Interviewer: The target is CTD nuclear envelope phosphatase 1A from Geodia barretti. What is its site like?

Designer: It spans strands, helices and loops, mixing hydrophobic and charged side chains. All structures and binding changes here are computed, not measured.

Interviewer: The target sequence is: MMSPPSHSSPSPLTPTTPPDFIVRVKIENHPVRFFVHKRPHVDFFLSMVSQWYDVVIFTASMEMYGMAVAKKLENNRKIFKQKFFRQHCTMDFNGYTKKLTTISQDLSSIFIVDNSPAAYRQNPDNAVPIKSWFSEPHDTALLELLPLLDALRFTHDVRQFSVGIFTCIACGDPHSLPPSTPHTPQPHN

The starting 67-residue minibinder is: MRVRIEADSKEDALEVLEILKEIFPNAEIEILNLSPDPDNPDRWILDLYVSNPDFSFDDVDFEEEDE

Does changing the binder by Met1Glu and Ala7Tyr strengthen its hold?

Designer: No, predicted binding gets far weaker. In the binder's first strand, Met1 rests against target Phe34 and Val36, and Ala7 against target His30. The variant cannot be placed reliably. Charge beside a hydrophobic patch or bulk replacing a methyl group could be responsible.

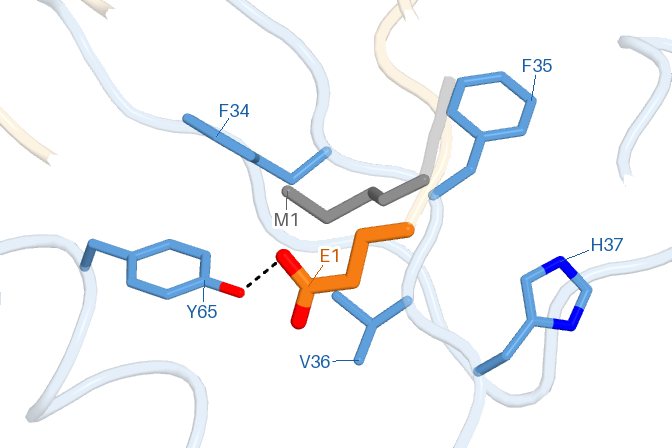
Met1Glu near target Phe34 and Val36, with the old side chain gray, the new one orange and target residues blue. Each close-up shows one of several predicted models, with close polar atoms joined by dashes; only those that persist from model to model count as bonds in the text.

Interviewer: What is the effect of Met1Ile with Asp59Asn?

Designer: Negative, by prediction. The binder shifts, and Ile1 only grazes the target, losing methionine's packing. Asn59 removes a negative charge near target Asp114 but finds no lasting partner. The lost packing may be the cost.

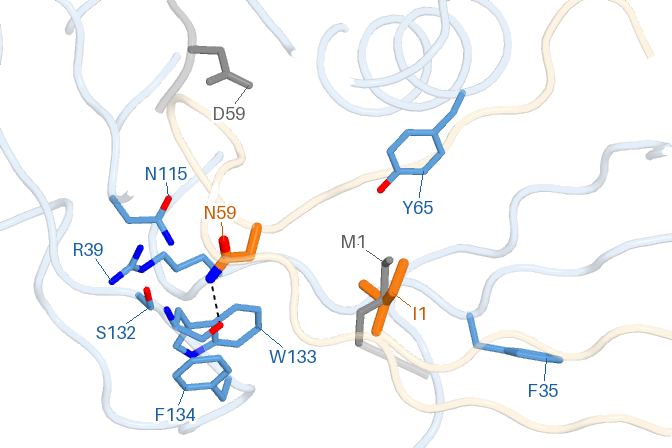
Met1Ile and Asp59Asn with target Phe35, Tyr65 and Asn115, the old binder overlaid on the new pose.

Interviewer: The Arg4Met, Glu22Asn variant and the running best bind about equally. True or false?

Designer: True, as modelled. Both positions keep their backbone hydrogen bonds, strand residue 4 to target Arg33 and helix residue 22 to target Arg86. Met4 removes a positive charge beside target Arg33 and touches target Phe35, without net benefit.

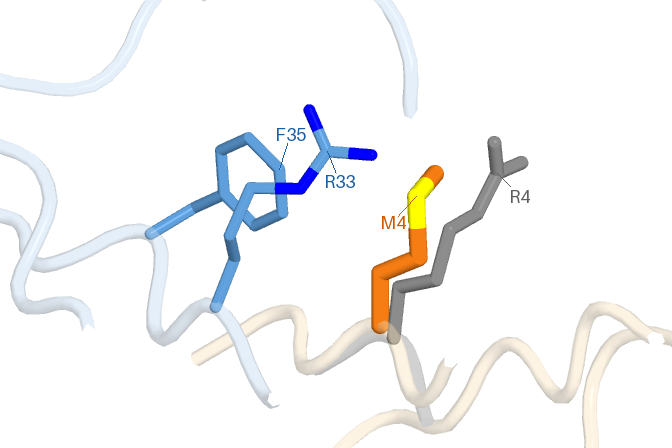
Arg4Met beside target Arg33 and Phe35.

Interviewer: Would one anticipate weaker binding from Ala7Asn with Asp58Phe?

Designer: Yes, far weaker binding is expected. Originally Ala7 meets target His30, while loop residue Asp58 skims the target around Arg39. The variant has no dependable placement, so contacts cannot separate the two substitutions.

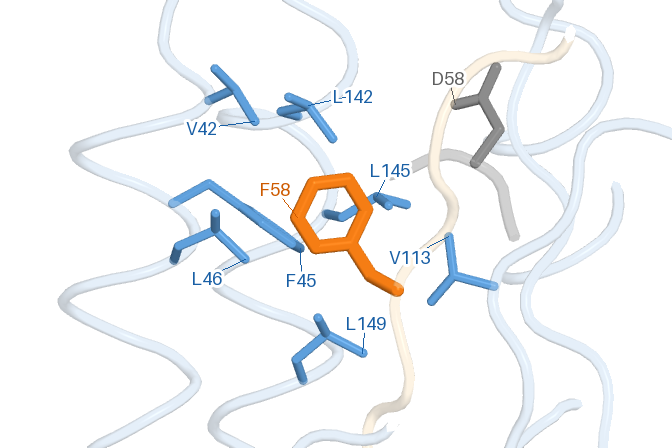
Asp58Phe near target Val42, Phe45 and Leu46, the variant overlaid on the earlier pose.

Interviewer: Would Asp59Asn, Asp61Ala and Phe62Trp help or hurt?

Designer: Neither, really, in the prediction. The binder's fourth strand loses Asp61's packing against target Phe58 and Ile112, and Phe62's around target Phe45 and Val55. Shedding negative charge, or Arg4's new contact with target Phe35, might compensate.

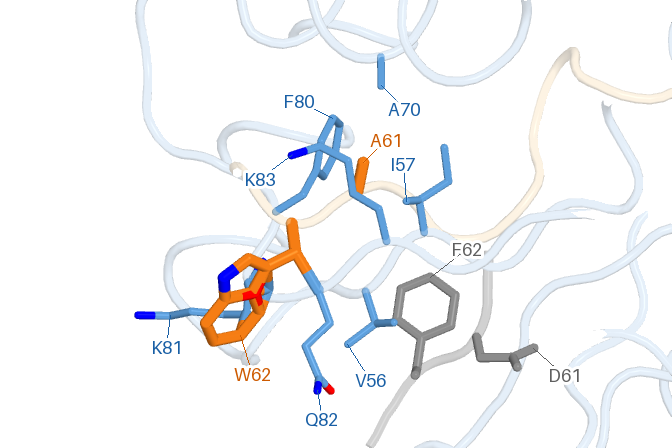
Phe62Trp and Asp61Ala with target Val56 and Ile57, the old binder overlaid on the new pose.

Interviewer: Do Met1Leu, Arg4Tyr and Phe24Val strengthen the hold?

Designer: No, computed binding gets much weaker. Leu1 preserves methionine's contacts, and Tyr4 keeps the backbone bond while lying against target Arg33 and Phe35. But loop residue Val24 loses phenylalanine's contacts with target Phe34 and Tyr65, and the binder shifts. The missing ring is a plausible cause, though not isolated.

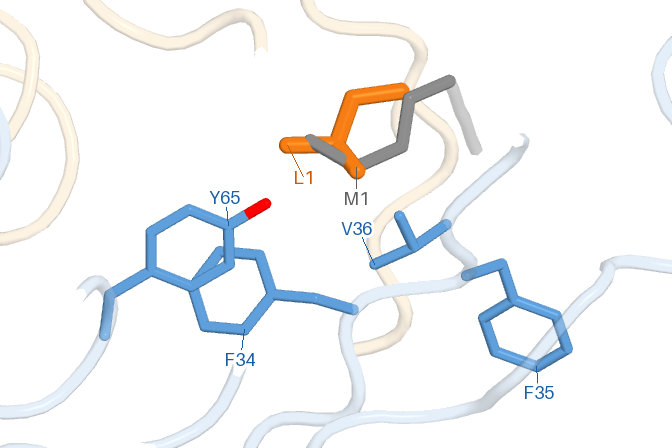
Met1Leu beside target Phe34 and Val36.

Interviewer: What do Val3Lys and Ile23Leu do to binding?

Designer: Negative, and strongly so in the prediction. Val3 normally touches target Phe34, and helix residue Ile23 nestles among target Met62, Met64 and Tyr65. No trustworthy arrangement emerges for the variant. Added charge or altered branching could disrupt these hydrophobic contacts.

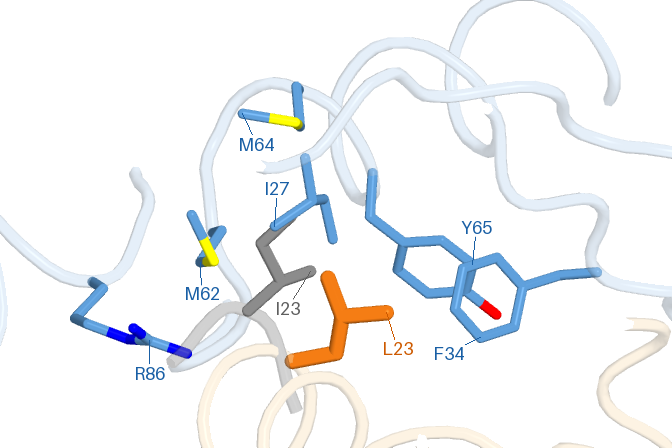
Ile23Leu near target Met62, Met64 and Tyr65.

Interviewer: The Arg4Glu, Asp59Tyr, Glu64His variant binds about as well as the running best. True or false?

Designer: False; it is predicted to bind better. Glu4 turns a like-charge pairing with target Arg33 into a salt bridge, although binder Glu6 loses its own bridge there. Tyr59 trades a charge near target Asp114 for packing against target Val113, and His64 stays against target Tyr53. Reduced repulsion may explain the gain. All three carry forward.

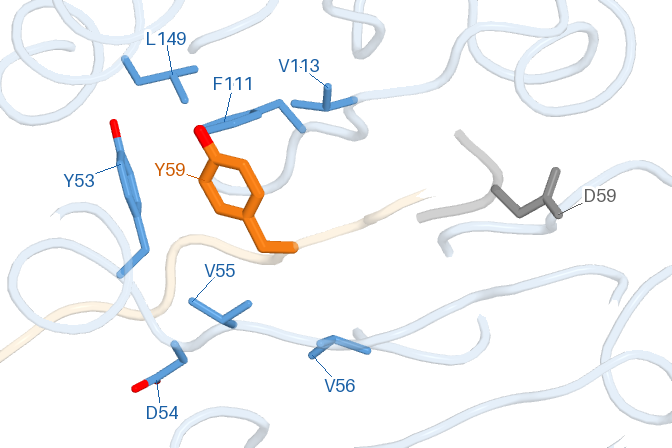
Asp59Tyr near target Val55 and Val113, the old binder overlaid on the new pose.

Interviewer: Would one anticipate weaker binding after adding Phe55Asp and Glu63Pro?

Designer: No, better binding is expected, and both loop substitutions join the running best. Glu63 has no steady partner, whereas Pro63 meets target Ile110 and Phe111. Asp55 gives up phenylalanine's packing against target Thr59 and Val69. Proline's contacts and rigidity may outweigh that loss, but the binder also moves.

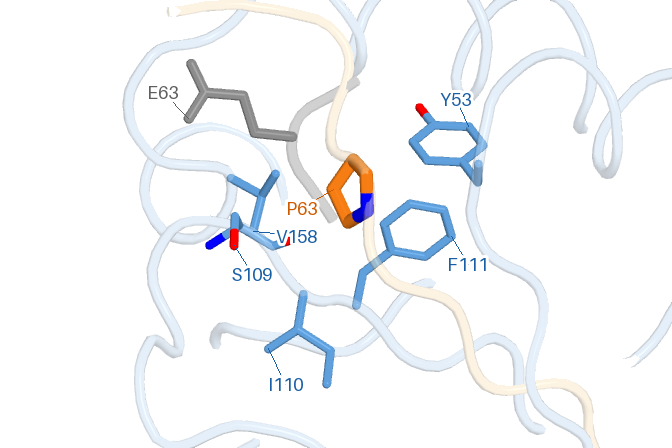
Glu63Pro near target Ile110 and Phe111, the old binder overlaid on the new pose.

Interviewer: Would Leu20Val with Ser56Phe help or hurt?

Designer: Help, by prediction, so both are kept. In the helix, Val20 loses most of leucine's contact with target Ile27 and Phe34. In the loop, serine only brushes the target, while Phe56 lies against target Arg39, and aromatic rings pair well with arginine. The repositioned binder also gains contacts with target His30, Phe35 and Tyr65, which may contribute.

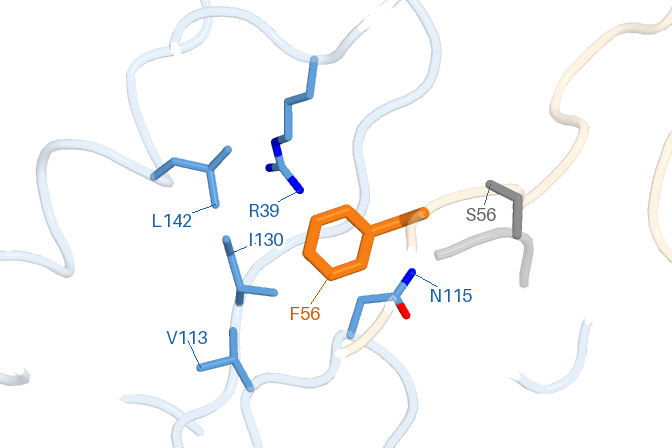
Ser56Phe near target Arg39, the old binder overlaid on the new pose.

Interviewer: Do Arg2Ile and Val60Gln strengthen the hold?

Designer: No, modelled binding weakens. Ile2 keeps arginine's backbone bond and packing with target Phe35. Gln60 loses valine's backbone bond to target Val56 and its place among target Phe58, Leu100, Ile103 and Ile112, and neighbouring backbone bonds go too. A polar side chain may suit that patch poorly, though this trial does not isolate it.

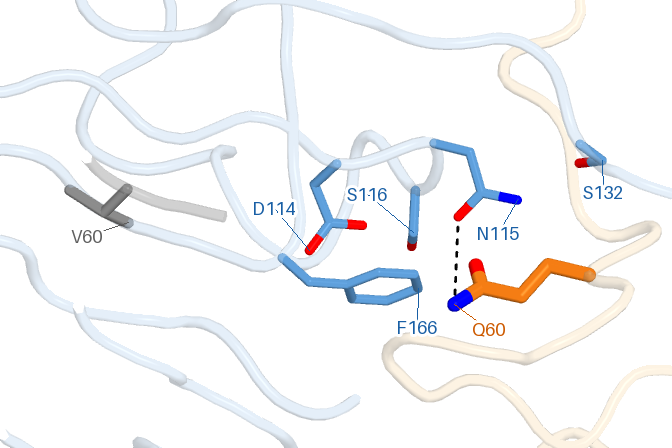
Val60Gln near target Asn115, the old binder overlaid on the new pose.

Interviewer: What is the effect of Arg2Ile with Tyr59Asp?

Designer: Negative, as computed. Ile2 again holds target Phe35. In the running best, Tyr59 sits among target Phe45, Leu46, Ile57 and Phe80, with a backbone bond to target Val113. Asp59 instead forms a salt bridge with target Lys98 but approaches target Asp114. That exchange may be unfavorable in this pose.

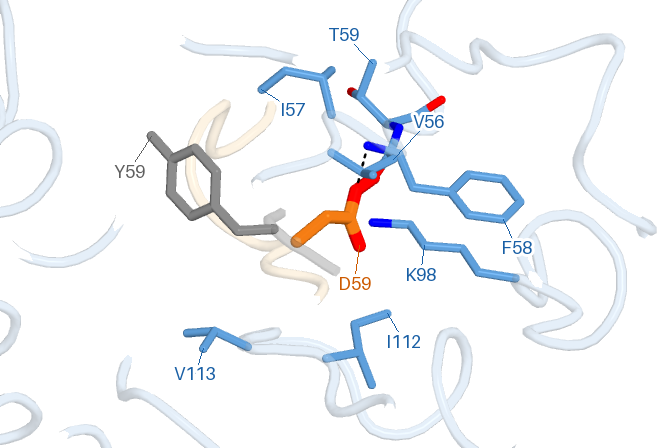
Tyr59Asp near target Phe58, Lys98 and Ile112.

Interviewer: Arg2Ile, Glu15Arg and Ser51Ala together leave binding about equal. True or false?

Designer: True, in the prediction. Ile2 retains its contacts with target Phe35. Binder positions 15 and 51 have no steady partners beforehand, and afterwards Arg15 merely grazes target Glu28. This suggests Arg2Ile itself is tolerated.

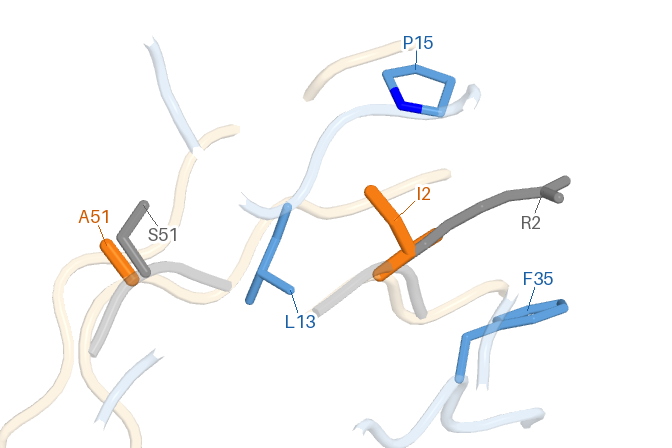
Arg2Ile and Ser51Ala with target Leu13, Pro15 and Phe35.

Interviewer: Would one anticipate weaker binding from Phe56Glu with Asp58Asn?

Designer: No, comparable binding is expected. Yet position 56 leaves target Arg39, and position 58 loses its salt bridge to target Lys98 and backbone bond to target Phe58. The contacts do not explain this tolerance, which cautions against crediting Phe56 alone for the earlier gain.

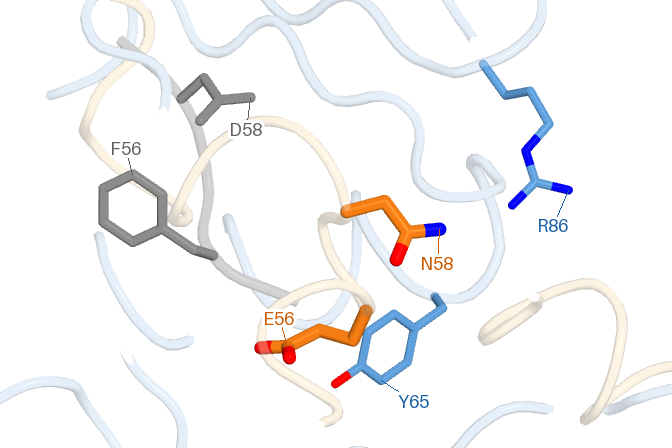
Asp58Asn and Phe56Glu with target Tyr65 and Arg86, the old binder overlaid on the new pose.

Interviewer: Would Tyr59Asp with Val60Gln help or hurt?

Designer: Neither, really, as modelled. The binder shifts and most of the pair's hydrophobic packing disappears: Asp59 has no lasting partner, and Gln60 keeps only target Phe58. Each substitution accompanies weaker predicted binding when paired with Arg2Ile, so lost packing cannot be the whole explanation there. The contacts leave this unresolved.

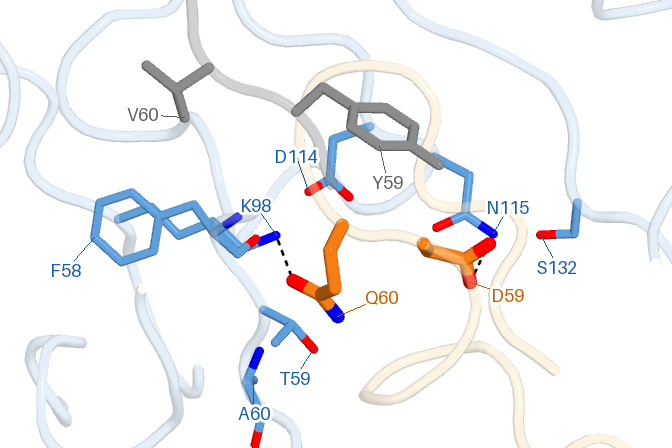
Tyr59Asp and Val60Gln with target Phe58, Lys98 and Asp114, the old binder overlaid on the new pose.

Interviewer: Which design is best overall?

Designer: The one carrying Arg4Glu, Leu20Val, Phe55Asp, Ser56Phe, Asp59Tyr, Glu63Pro and Glu64His. It is predicted to bind far better than the start, with a confidently modelled interface. Its sequence is: MRVEIEADSKEDALEVLEIVKEIFPNAEIEILNLSPDPDNPDRWILDLYVSNPDDFFDYVDFPHEDE

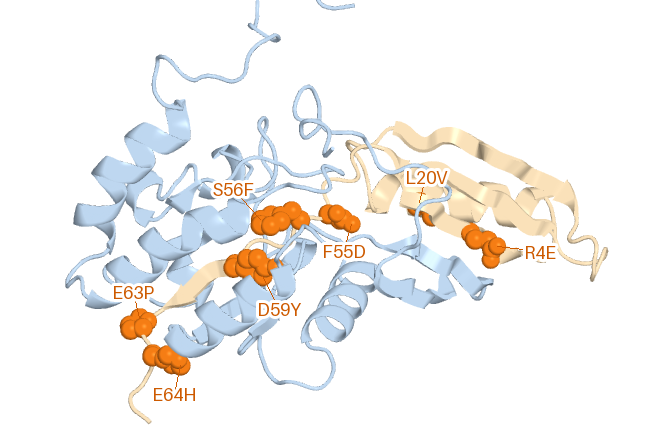
The final complex, with the target pale blue, the binder pale orange and side chains that differ from the start as orange spheres.

Interviewer: What does this target want from a binder?

Designer: The predictions favor two strands making backbone hydrogen bonds to the target. The binder's first strand pairs with target Pro31, Arg33 and Phe35, offering hydrophobic Met1 and Val3, acidic Glu4 and small Ala7. Nearby, binder Ile23 and Phe24 cover target Met62, Tyr65 and Phe34. The fourth strand pairs with target Asp54, Val56, Phe111 and Val113, setting aromatic Tyr59 and Phe62 and aliphatic Val60 against largely hydrophobic surface, with Pro63 just beyond. That region rearranges readily, so its side-chain preferences are less certain.

The predictions disfavor variants with charge at binder positions 1 or 3, larger residues at 7, or no ring at 24, although each of those changes comes with other substitutions that may share the blame.